# Shaping a nanobody against a bacterial GIY-YIG protein

Our target is a bacterial protein containing a GIY-YIG domain, a fold commonly found in nucleases. The binder is a 125-residue nanobody, numbered sequentially along its chain.

Target sequence: MFYTYVLLCDNGAYYKGFTNNLERHYQQHLNGNGAKYTAKHKPIKITYYETFKTEQEAVAREKYFKSGAGREWLKTQIDLLPCLPSGRSDRTA

Starting nanobody: QVQLQESGGGLVQAGGSLRLSCAASGGTDSIGIMGWFRQAPGKEREFVAASDKVLRETYYADSVRGRFTISRDNAKNTVYLEMNSLKPEDTAVYYCAALGTGTTRYYRPELYDFWGQGTQVTVSS

This is the structural model for those sequences.
Amino acid sequence: MFYTYVLLCDNGAYYKGFTNNLERHYQQHLNGNGAKYTAKHKPIKITYYETFKTEQEAVAREKYFKSGAGREWLKTQIDLLPCLPSGRSDRTA
Amino acid sequence: QVQLQESGGGLVQAGGSLRLSCAASGGTDSIGIMGWFRQAPGKEREFVAASDKVLRETYYADSVRGRFTISRDNAKNTVYLEMNSLKPEDTAVYYCAALGTGTTRYYRPELYDFWGQGTQVTVSS
Repeated sequence: MFYTYVLLCDNGAYYKGFTNNLERHYQQHLNGNGAKYTAKHKPIKITYYETFKTEQEAVAREKYFKSGAGREWLKTQIDLLPCLPSGRSDRTA
Repeated sequence: QVQLQESGGGLVQAGGSLRLSCAASGGTDSIGIMGWFRQAPGKEREFVAASDKVLRETYYADSVRGRFTISRDNAKNTVYLEMNSLKPEDTAVYYCAALGTGTTRYYRPELYDFWGQGTQVTVSS
């Protein structure tokens, strides 16, 4: 089984990836050994995942989640925080 | 194709206990979340509890937290709902449901792909 997943990170951003072992790969992210981004911005939780029989399906789904259309679709499935523009003062309240 | 079969419903007096079971069969490798919803007459189907086997997490509606316990036997592809301190307002048809994805919106019935036929739980005062 292959998984395409979405992590909420401690900076409020969402990281998208795929793996054949979600629990082990998530532990790698927690330990700072999963990706450069999640070593800098620690994951808080897995907010979404999908399961596939093939790697090709999981890779294609990851590409979609990283696209603008995929981002909008994910908002219907989970409560995503908005991407912050540069300058954080404009995003409060 | 995933099929879900509930059992364990019945009539019980207030303060009593019941244990529901839901056995999954057919294509169960793709199941991530299994859980329970309930529907009382004239009401919408509402979330009760769920278990995510991939993330090893359990979730509860506030109305049942501390009284109900969900557990999973992965070898049998079965989830259990242990219902304690039952109240008349717990009277409903209880439905097992399964979802092939994991999501923070596990409480929304419209996201679930597979459903059992339901088992009646009646709590008399």

The site on the target includes a strand running from Lys45 to Thr51. Nearby lie Tyr3 in another strand, Leu22 and Glu23 in a helix, and a helix-to-loop stretch from Lys75 to Asp79. The starting nanobody approaches with two of its binding loops, CDR2 and CDR3.

Every structure and binding outcome here is computed rather than measured. Each round mutates the best nanobody so far, called the parent, and is compared with it.

## Round 1: Positions 54, 56 and 111

Val54 to Ile, Arg56 to Met and Leu111 to Glu: a worse binder, by prediction. In CDR2, Ile54 keeps valine's contacts with target Tyr3, Leu22 and Tyr49, but uncharged Met56 gives up the salt bridge to target Glu23. In CDR3, position 111 loses its faint contact with target Gln77. The missing bridge may matter, though the mutations cannot be separated. The parent stays.

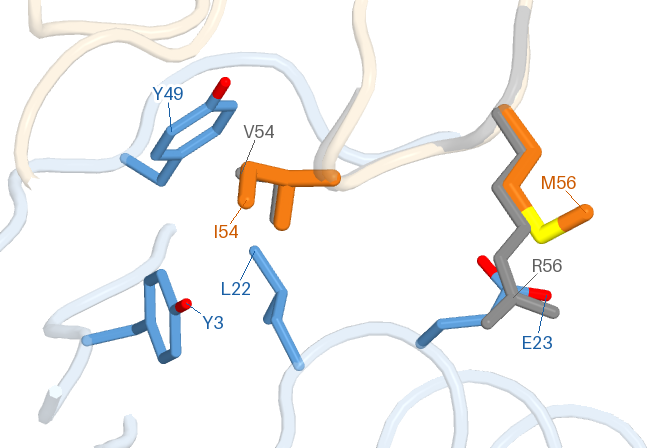
Val54 to Ile and Arg56 to Met near target Tyr3, Leu22, Glu23 and Tyr49, with the old binder overlaid on the new pose; old side chains are gray, new ones orange and target residues blue. The close-ups each come from a single predicted structure, whose polar contacts are dashed; the description keeps to bonds found in a majority of the models.

## Round 2: Positions 101 and 104

If CDR3 is given Thr101 to Val and Thr104 to Asn, it will likely bind the target better. Val101 rests against target Tyr48 and Glu50, as threonine did. Asn104 keeps the backbone hydrogen bond with target Thr47, and now also touches target Asp79 and hydrogen-bonds to its backbone. Linking the target's strand and loop could help, although valine may contribute too. Both mutations carry forward.

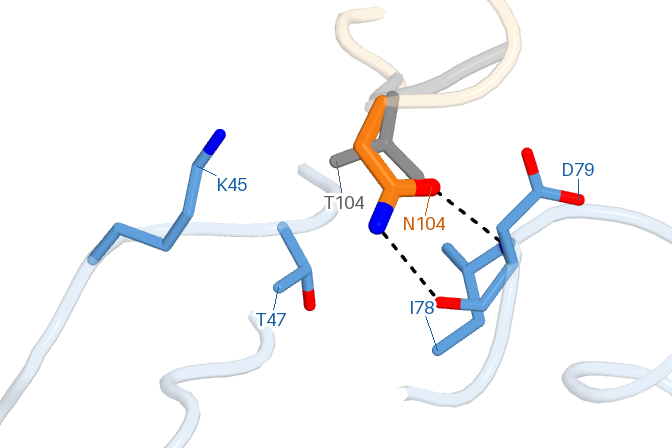
Thr104 to Asn among target Lys45, Thr47, Ile78 and Asp79.

## Round 3: Position 32

Once Gly32 is changed to Gln, the binder is predicted to grip the target more tightly than the parent does. Glycine in CDR1 only grazes target Tyr49, while glutamine lies against it, and the pose shifts. The added side chain plausibly fills space beside the ring. Gln32 joins the parent.

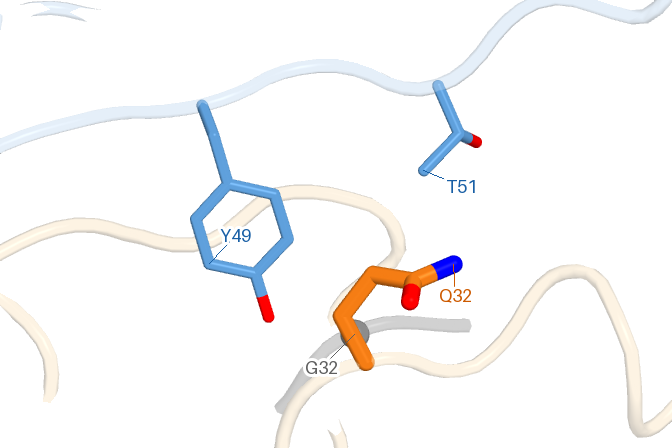
Gly32 to Gln beside target Tyr49 and Thr51.

## Round 4: Positions 100 and 104

Gly100 to Val with Asn104 to Asp: weaker predicted binding. CDR3 position 100 has no lasting target contact either way. Asp104 forms a salt bridge with target Lys45 but leaves target Asp79. As the pose shifts, binder Val101 loses target Glu50, and binder Thr103 loses target Tyr48 and Gln77. The new bridge apparently cannot offset those losses, and neither mutation is kept.

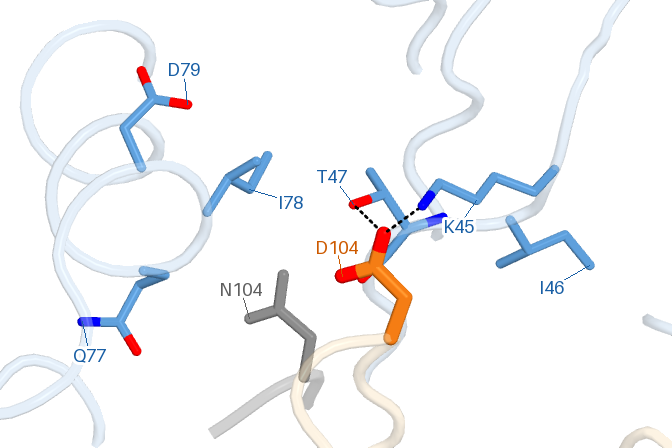
Asn104 to Asp near target Lys45, Thr47 and Asp79.

## Round 5: Position 99

Given Leu99 to Ala, the nanobody will likely bind the target worse. Neither side chain at this CDR3 position holds a contact with the target, so the interface offers no explanation. The parent is unchanged.

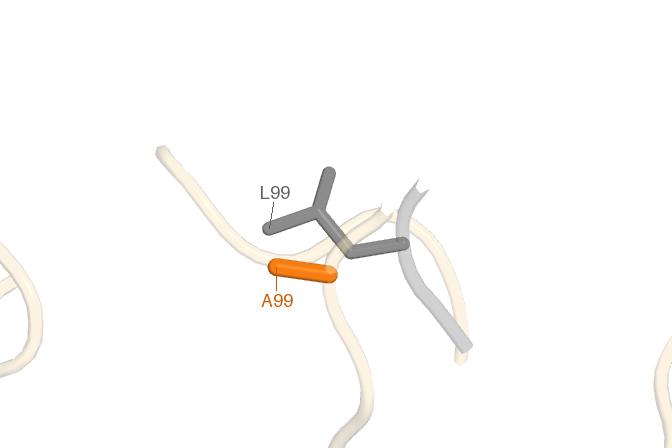
Leu99 to Ala, with no target residue close enough to draw.

## Round 6: Position 56

With Arg56 changed to Lys, the binder is expected to grip about as tightly as the parent. The pose moves, but lysine preserves both the packing and the salt bridge with target Glu23. Either positive side chain seems to serve, and the parent keeps arginine.

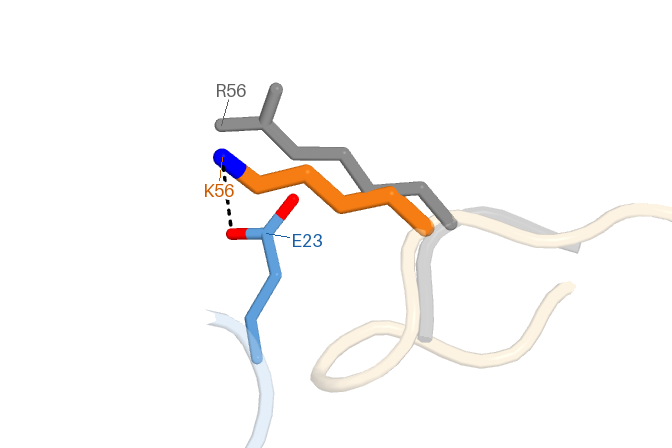
Arg56 to Lys beside target Glu23.

## Round 7: Positions 32, 56 and 104

Gln32 to Lys, Arg56 to Lys and Asn104 to Asp: essentially no change in predicted binding. In a shifted pose, Lys32 touches target Thr51 as well as Tyr49, while Lys56 only brushes target Glu23. Asp104 pairs with target Lys45 but also sits close to the like charge of target Asp79. Gains and costs may cancel, and nothing carries forward.

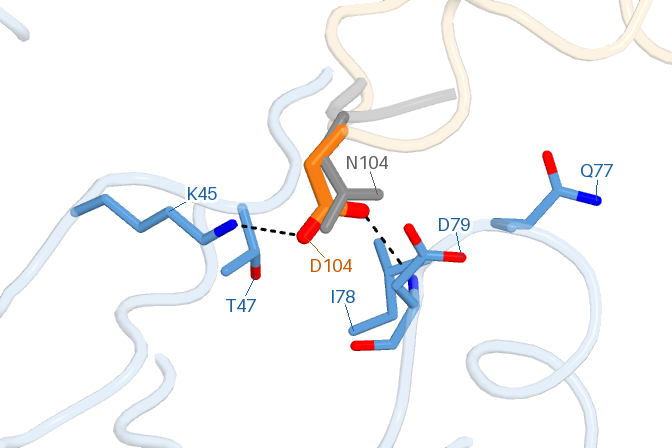
Asn104 to Asp among target Lys45, Thr47, Ile78 and Asp79.

## Round 8: Positions 52 and 55

If CDR2 receives Asp52 to Met and Leu55 to Phe, it will likely bind much as before. Met52 still touches target Tyr49 but drops the hydrogen bond, while binder Gln32 gains one to that tyrosine. Phe55 keeps target Leu22 and Ile46, trading Tyr49 for Glu23 and Tyr26, and binder Arg56 stops packing against Glu23. This looks like an even exchange, so the parent stays.

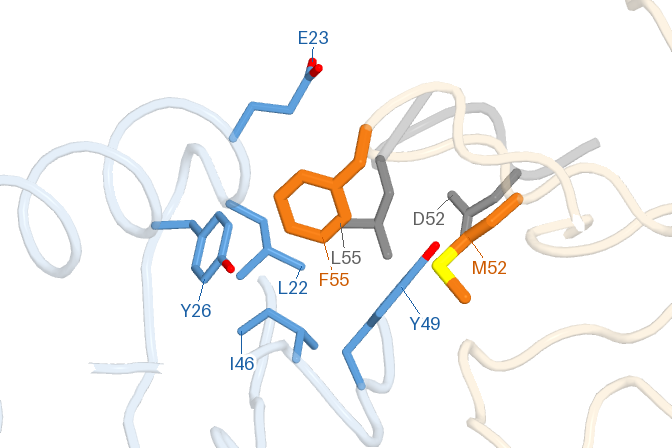
Leu55 to Phe and Asp52 to Met near target Leu22, Glu23, Tyr26, Ile46 and Tyr49.

## Round 9: Positions 56, 99 and 111

Once Arg56 to Lys, Leu99 to Ala and Leu111 to Pro are made, the modelled grip is tighter than the parent's. Lys56 retains the bridge to target Glu23, and positions 99 and 111 make no sustained target contact. Elsewhere, binder Arg108 gains a salt bridge to target Asp79.

Alone, Lys56 is neutral and Ala99 unfavorable. That points to Pro111 or the combination, perhaps through a change in CDR3's shape. All three carry forward.

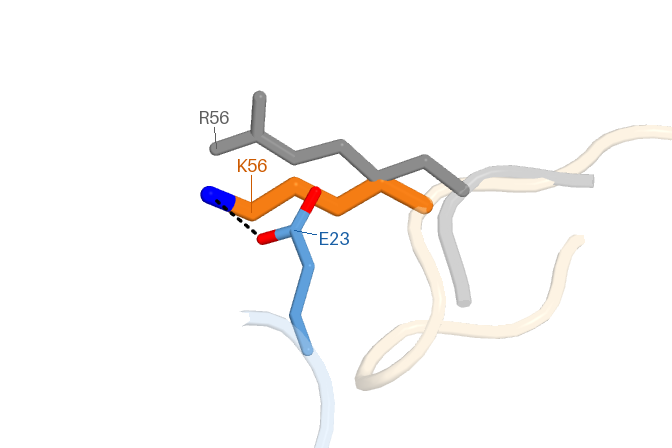
Arg56 to Lys facing target Glu23.

## Round 10: Position 55

Leu55 to Lys: a far worse binder in the prediction. Lysine still reaches target Ile46 and Tyr49, even hydrogen-bonding to the Ile46 backbone, but loses target Leu22. The pose shifts, costing contacts from binder Lys56, Arg105 and Arg108. A charge probably sits poorly on this hydrophobic patch, and leucine stays.

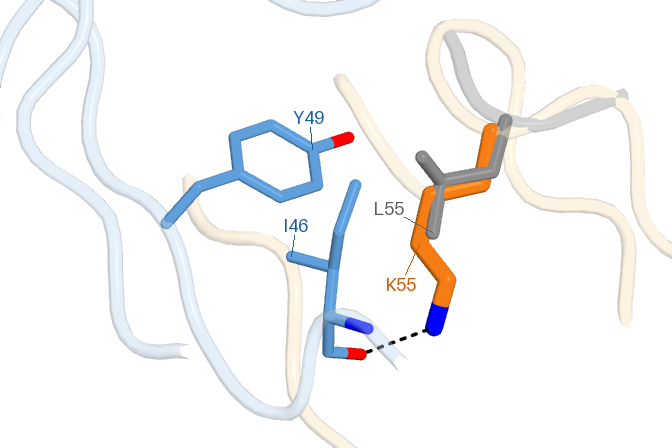
Leu55 to Lys near target Ile46 and Tyr49, with the old binder overlaid on the new pose.

## Round 11: Position 102

If the binder is given Gly102 to Ala, it will likely bind far worse. Glycine in CDR3 makes a backbone-to-backbone hydrogen bond with target Tyr49; with alanine, no reliable pose emerges. Even a methyl group may crowd this close approach, or the loop may need glycine's flexibility. The mutation is dropped.

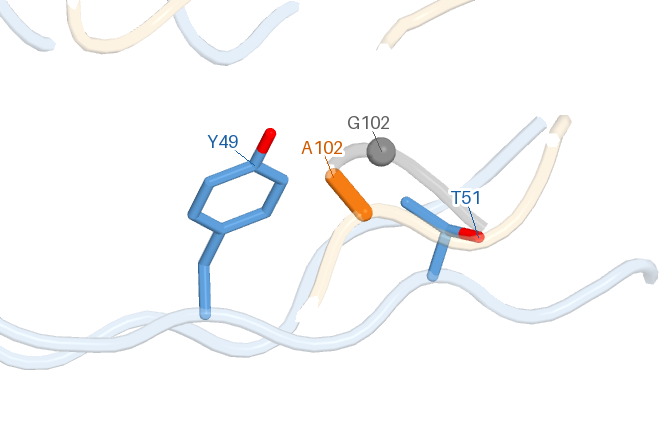
Gly102 to Ala near target Tyr49 and Thr51.

## Round 12: Positions 54 and 55

After Val54 to Ile and Leu55 to Pro, the binder is predicted to hold on more tightly than the parent. Ile54 adds target Glu23 to valine's contacts, while Pro55 touches only target Ile46. Binder Asp52 lets go of target Tyr49, and binder Gln32 now hydrogen-bonds to that tyrosine instead of target Thr51.

Proline may steady CDR2 while isoleucine fills the patch, but neither is tested alone. Both enter the parent.

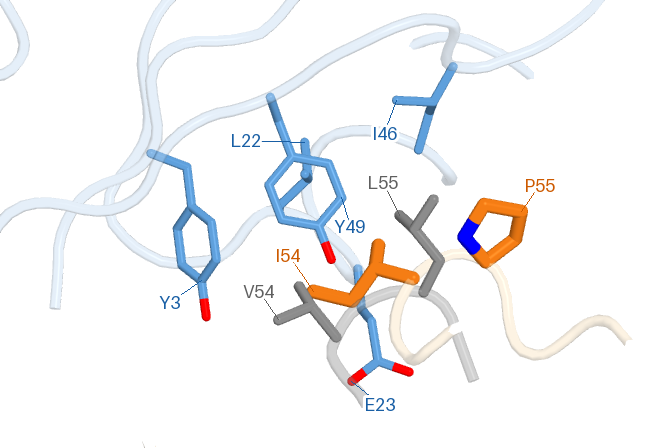
Val54 to Ile and Leu55 to Pro against target Tyr3, Leu22, Glu23, Ile46 and Tyr49.

## Round 13: Position 53

Lys53 to Arg: about the same predicted binding. Both CDR2 side chains merely skim target Glu23 and Tyr49, so exchanging one positive charge for another probably matters little. Lysine stays.

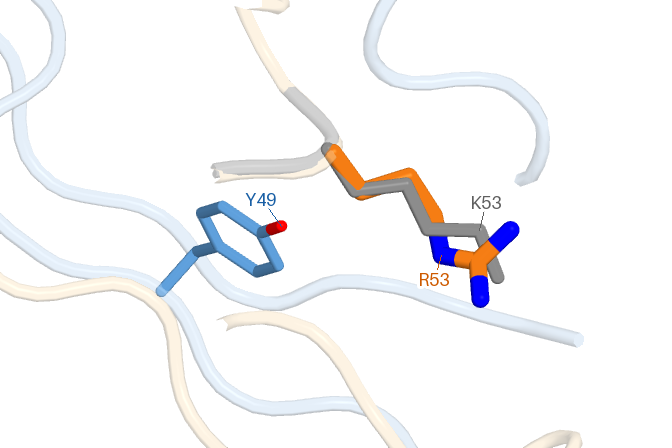
Lys53 to Arg near target Tyr49.

## Round 14: Position 105

With Arg105 to Pro, the nanobody will likely bind far worse. This CDR3 arginine hydrogen-bonds to the backbone of target Thr76 and Ile78, lies along Gln77 to Asp79, and forms a salt bridge with Asp79. The proline variant has no dependable pose. It lacks arginine's reach and charge and may also distort the loop, so arginine remains.

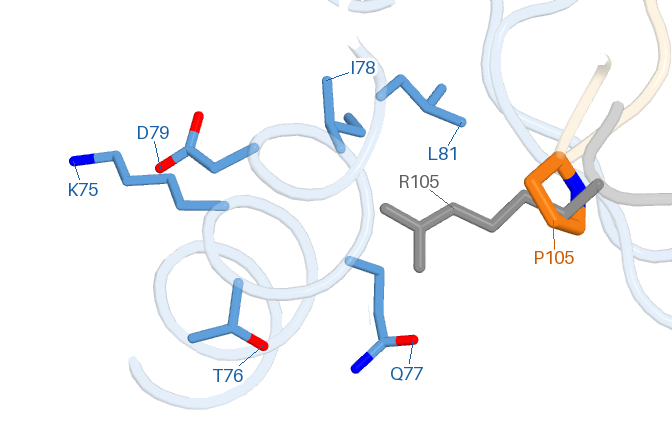
Arg105 to Pro beside target Lys75 through Asp79 and Leu81.

## Round 15: Position 102

Once Gly102 becomes Arg, the expected grip is far looser than the parent's. Where glycine bonds to the backbone of target Tyr49, arginine yields no convincing complex. Together with alanine, this suggests that a side chain is hard to accommodate here, charged or not. The parent stands.

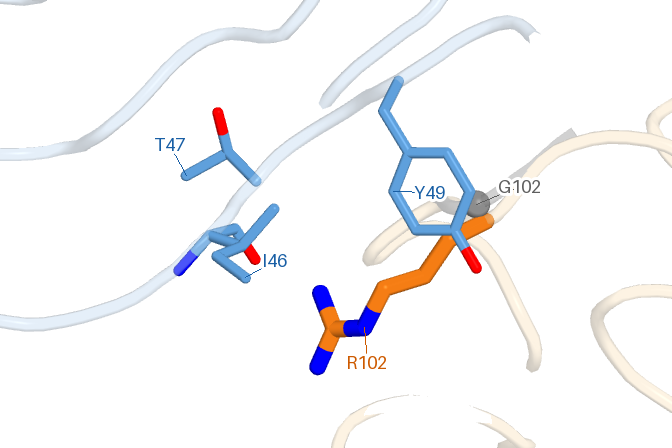
Gly102 to Arg, overlaid on the earlier design's pose, near target Ile46, Thr47 and Tyr49.

## Round 16: Position 32

Gln32 to His: a worse binder, as modelled. Histidine reproduces glutamine's hydrogen bond to target Tyr49 and its packing on Tyr49 and Thr51. Binder Arg65 even gains a salt bridge to target Asp90. These contacts do not account for the decline, and glutamine stays.

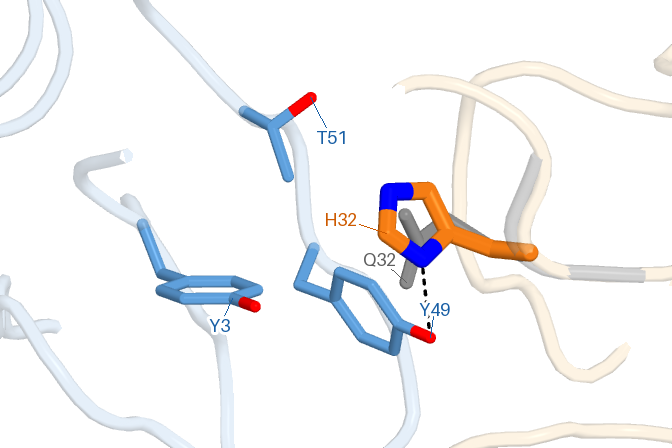
Gln32 to His near target Tyr3, Tyr49 and Thr51, with the old binder overlaid on the new pose.

## Round 17: Positions 29, 54 and 102

If the binder is given Asp29 to Trp, Ile54 to Leu and Gly102 to Leu, it will likely bind far worse. The pose shifts, and Trp29 in CDR1 meets target Lys53, where aspartate only grazed target Met1. Leu54 gains a backbone hydrogen bond to target Tyr49 but loses Tyr3 and Leu22. Leu102 keeps its backbone bond to that same tyrosine and leans on it.

Replacing glycine is a suspect, given the earlier rounds, but blame may be shared. None of the three is kept.

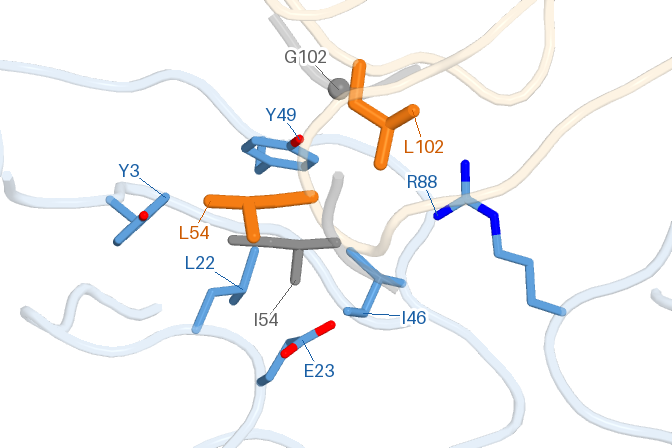
Ile54 to Leu and Gly102 to Leu near target Tyr3, Leu22, Glu23, Ile46 and Tyr49.

## Round 18: Positions 103 and 107

Once Thr103 to Gly and Tyr107 to Arg are made, the predicted grip is much looser than the parent's. In the parent's CDR3, Thr103 rests on target Tyr48, while Tyr107 touches and hydrogen-bonds to target Asp79. The variant finds no trustworthy pose, even though arginine could in principle pair with aspartate. Either mutation could be responsible, and both are dropped.

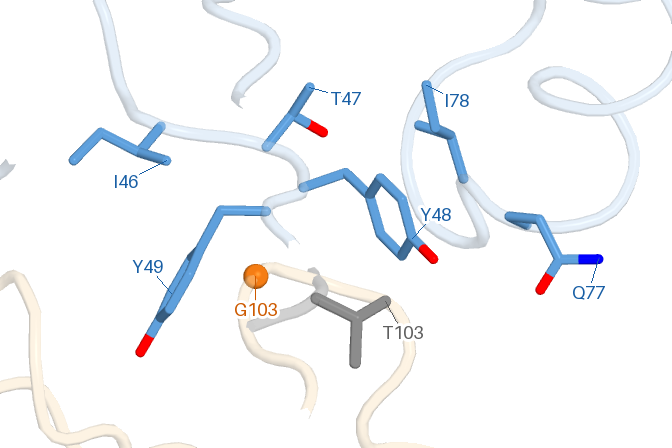
Thr103 to Gly near target Ile46 through Tyr49, Gln77 and Ile78.

## Round 19: Position 54

Ile54 to Tyr: weaker computed binding. Tyrosine touches the same target residues, Tyr3, Leu22, Glu23 and Tyr49, but the pose shifts. Its larger ring may fit the patch less comfortably. Isoleucine stays.

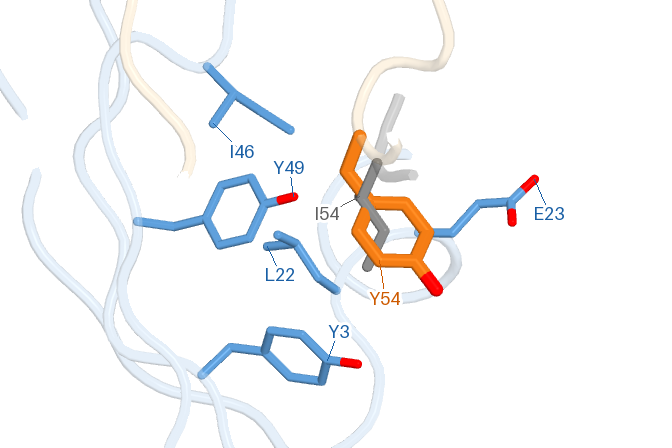
Ile54 to Tyr among target Tyr3, Leu22, Glu23, Ile46 and Tyr49.

## What this target wants

The best design comes from round 12, with a confidently modelled interface and far better predicted binding than the start. It carries Gln32, Ile54, Pro55, Lys56, Ala99, Val101, Asn104 and Pro111.

Final nanobody: QVQLQESGGGLVQAGGSLRLSCAASGGTDSIQIMGWFRQAPGKEREFVAASDKIPKETYYADSVRGRFTISRDNAKNTVYLEMNSLKPEDTAVYYCAAAGVGTNRYYRPEPYDFWGQGTQVTVSS

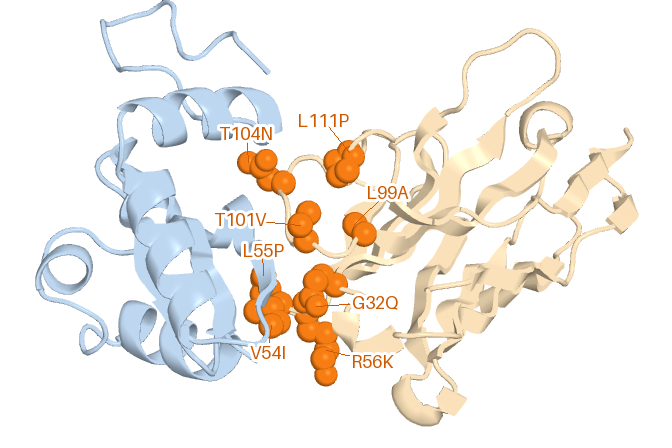
The final complex, with the target pale blue, the binder pale orange and side chains that differ from the start as orange spheres.

The predictions favor a CDR3 that pairs backbone to backbone with the target's strand: binder Gly102 with target Tyr49, and binder Asn104 with target Thr47. Between and beside them, the compact Val101 and Thr103 rest on target Tyr48. The target's loop around Asp79 suits hydrogen-bond donors and a positive charge, supplied by the binder's Asn104, Arg105 and Tyr107.

In CDR2, they favor a medium-sized hydrophobic residue at 54, against target Tyr3, Leu22 and Tyr49, and a nonpolar neighbor at 55, against target Ile46. Isoleucine with proline is the best pairing tried. In CDR1, glutamine at 32 is preferred to glycine or histidine beside target Tyr49.

The predictions argue most strongly against replacing the binder's Gly102, putting proline at 105 or lysine at 55, and pairing glycine at 103 with arginine at 107. Tyrosine at 54 also costs predicted binding, and aspartate at 104 brings no gain in either combination tried, despite its extra salt bridge.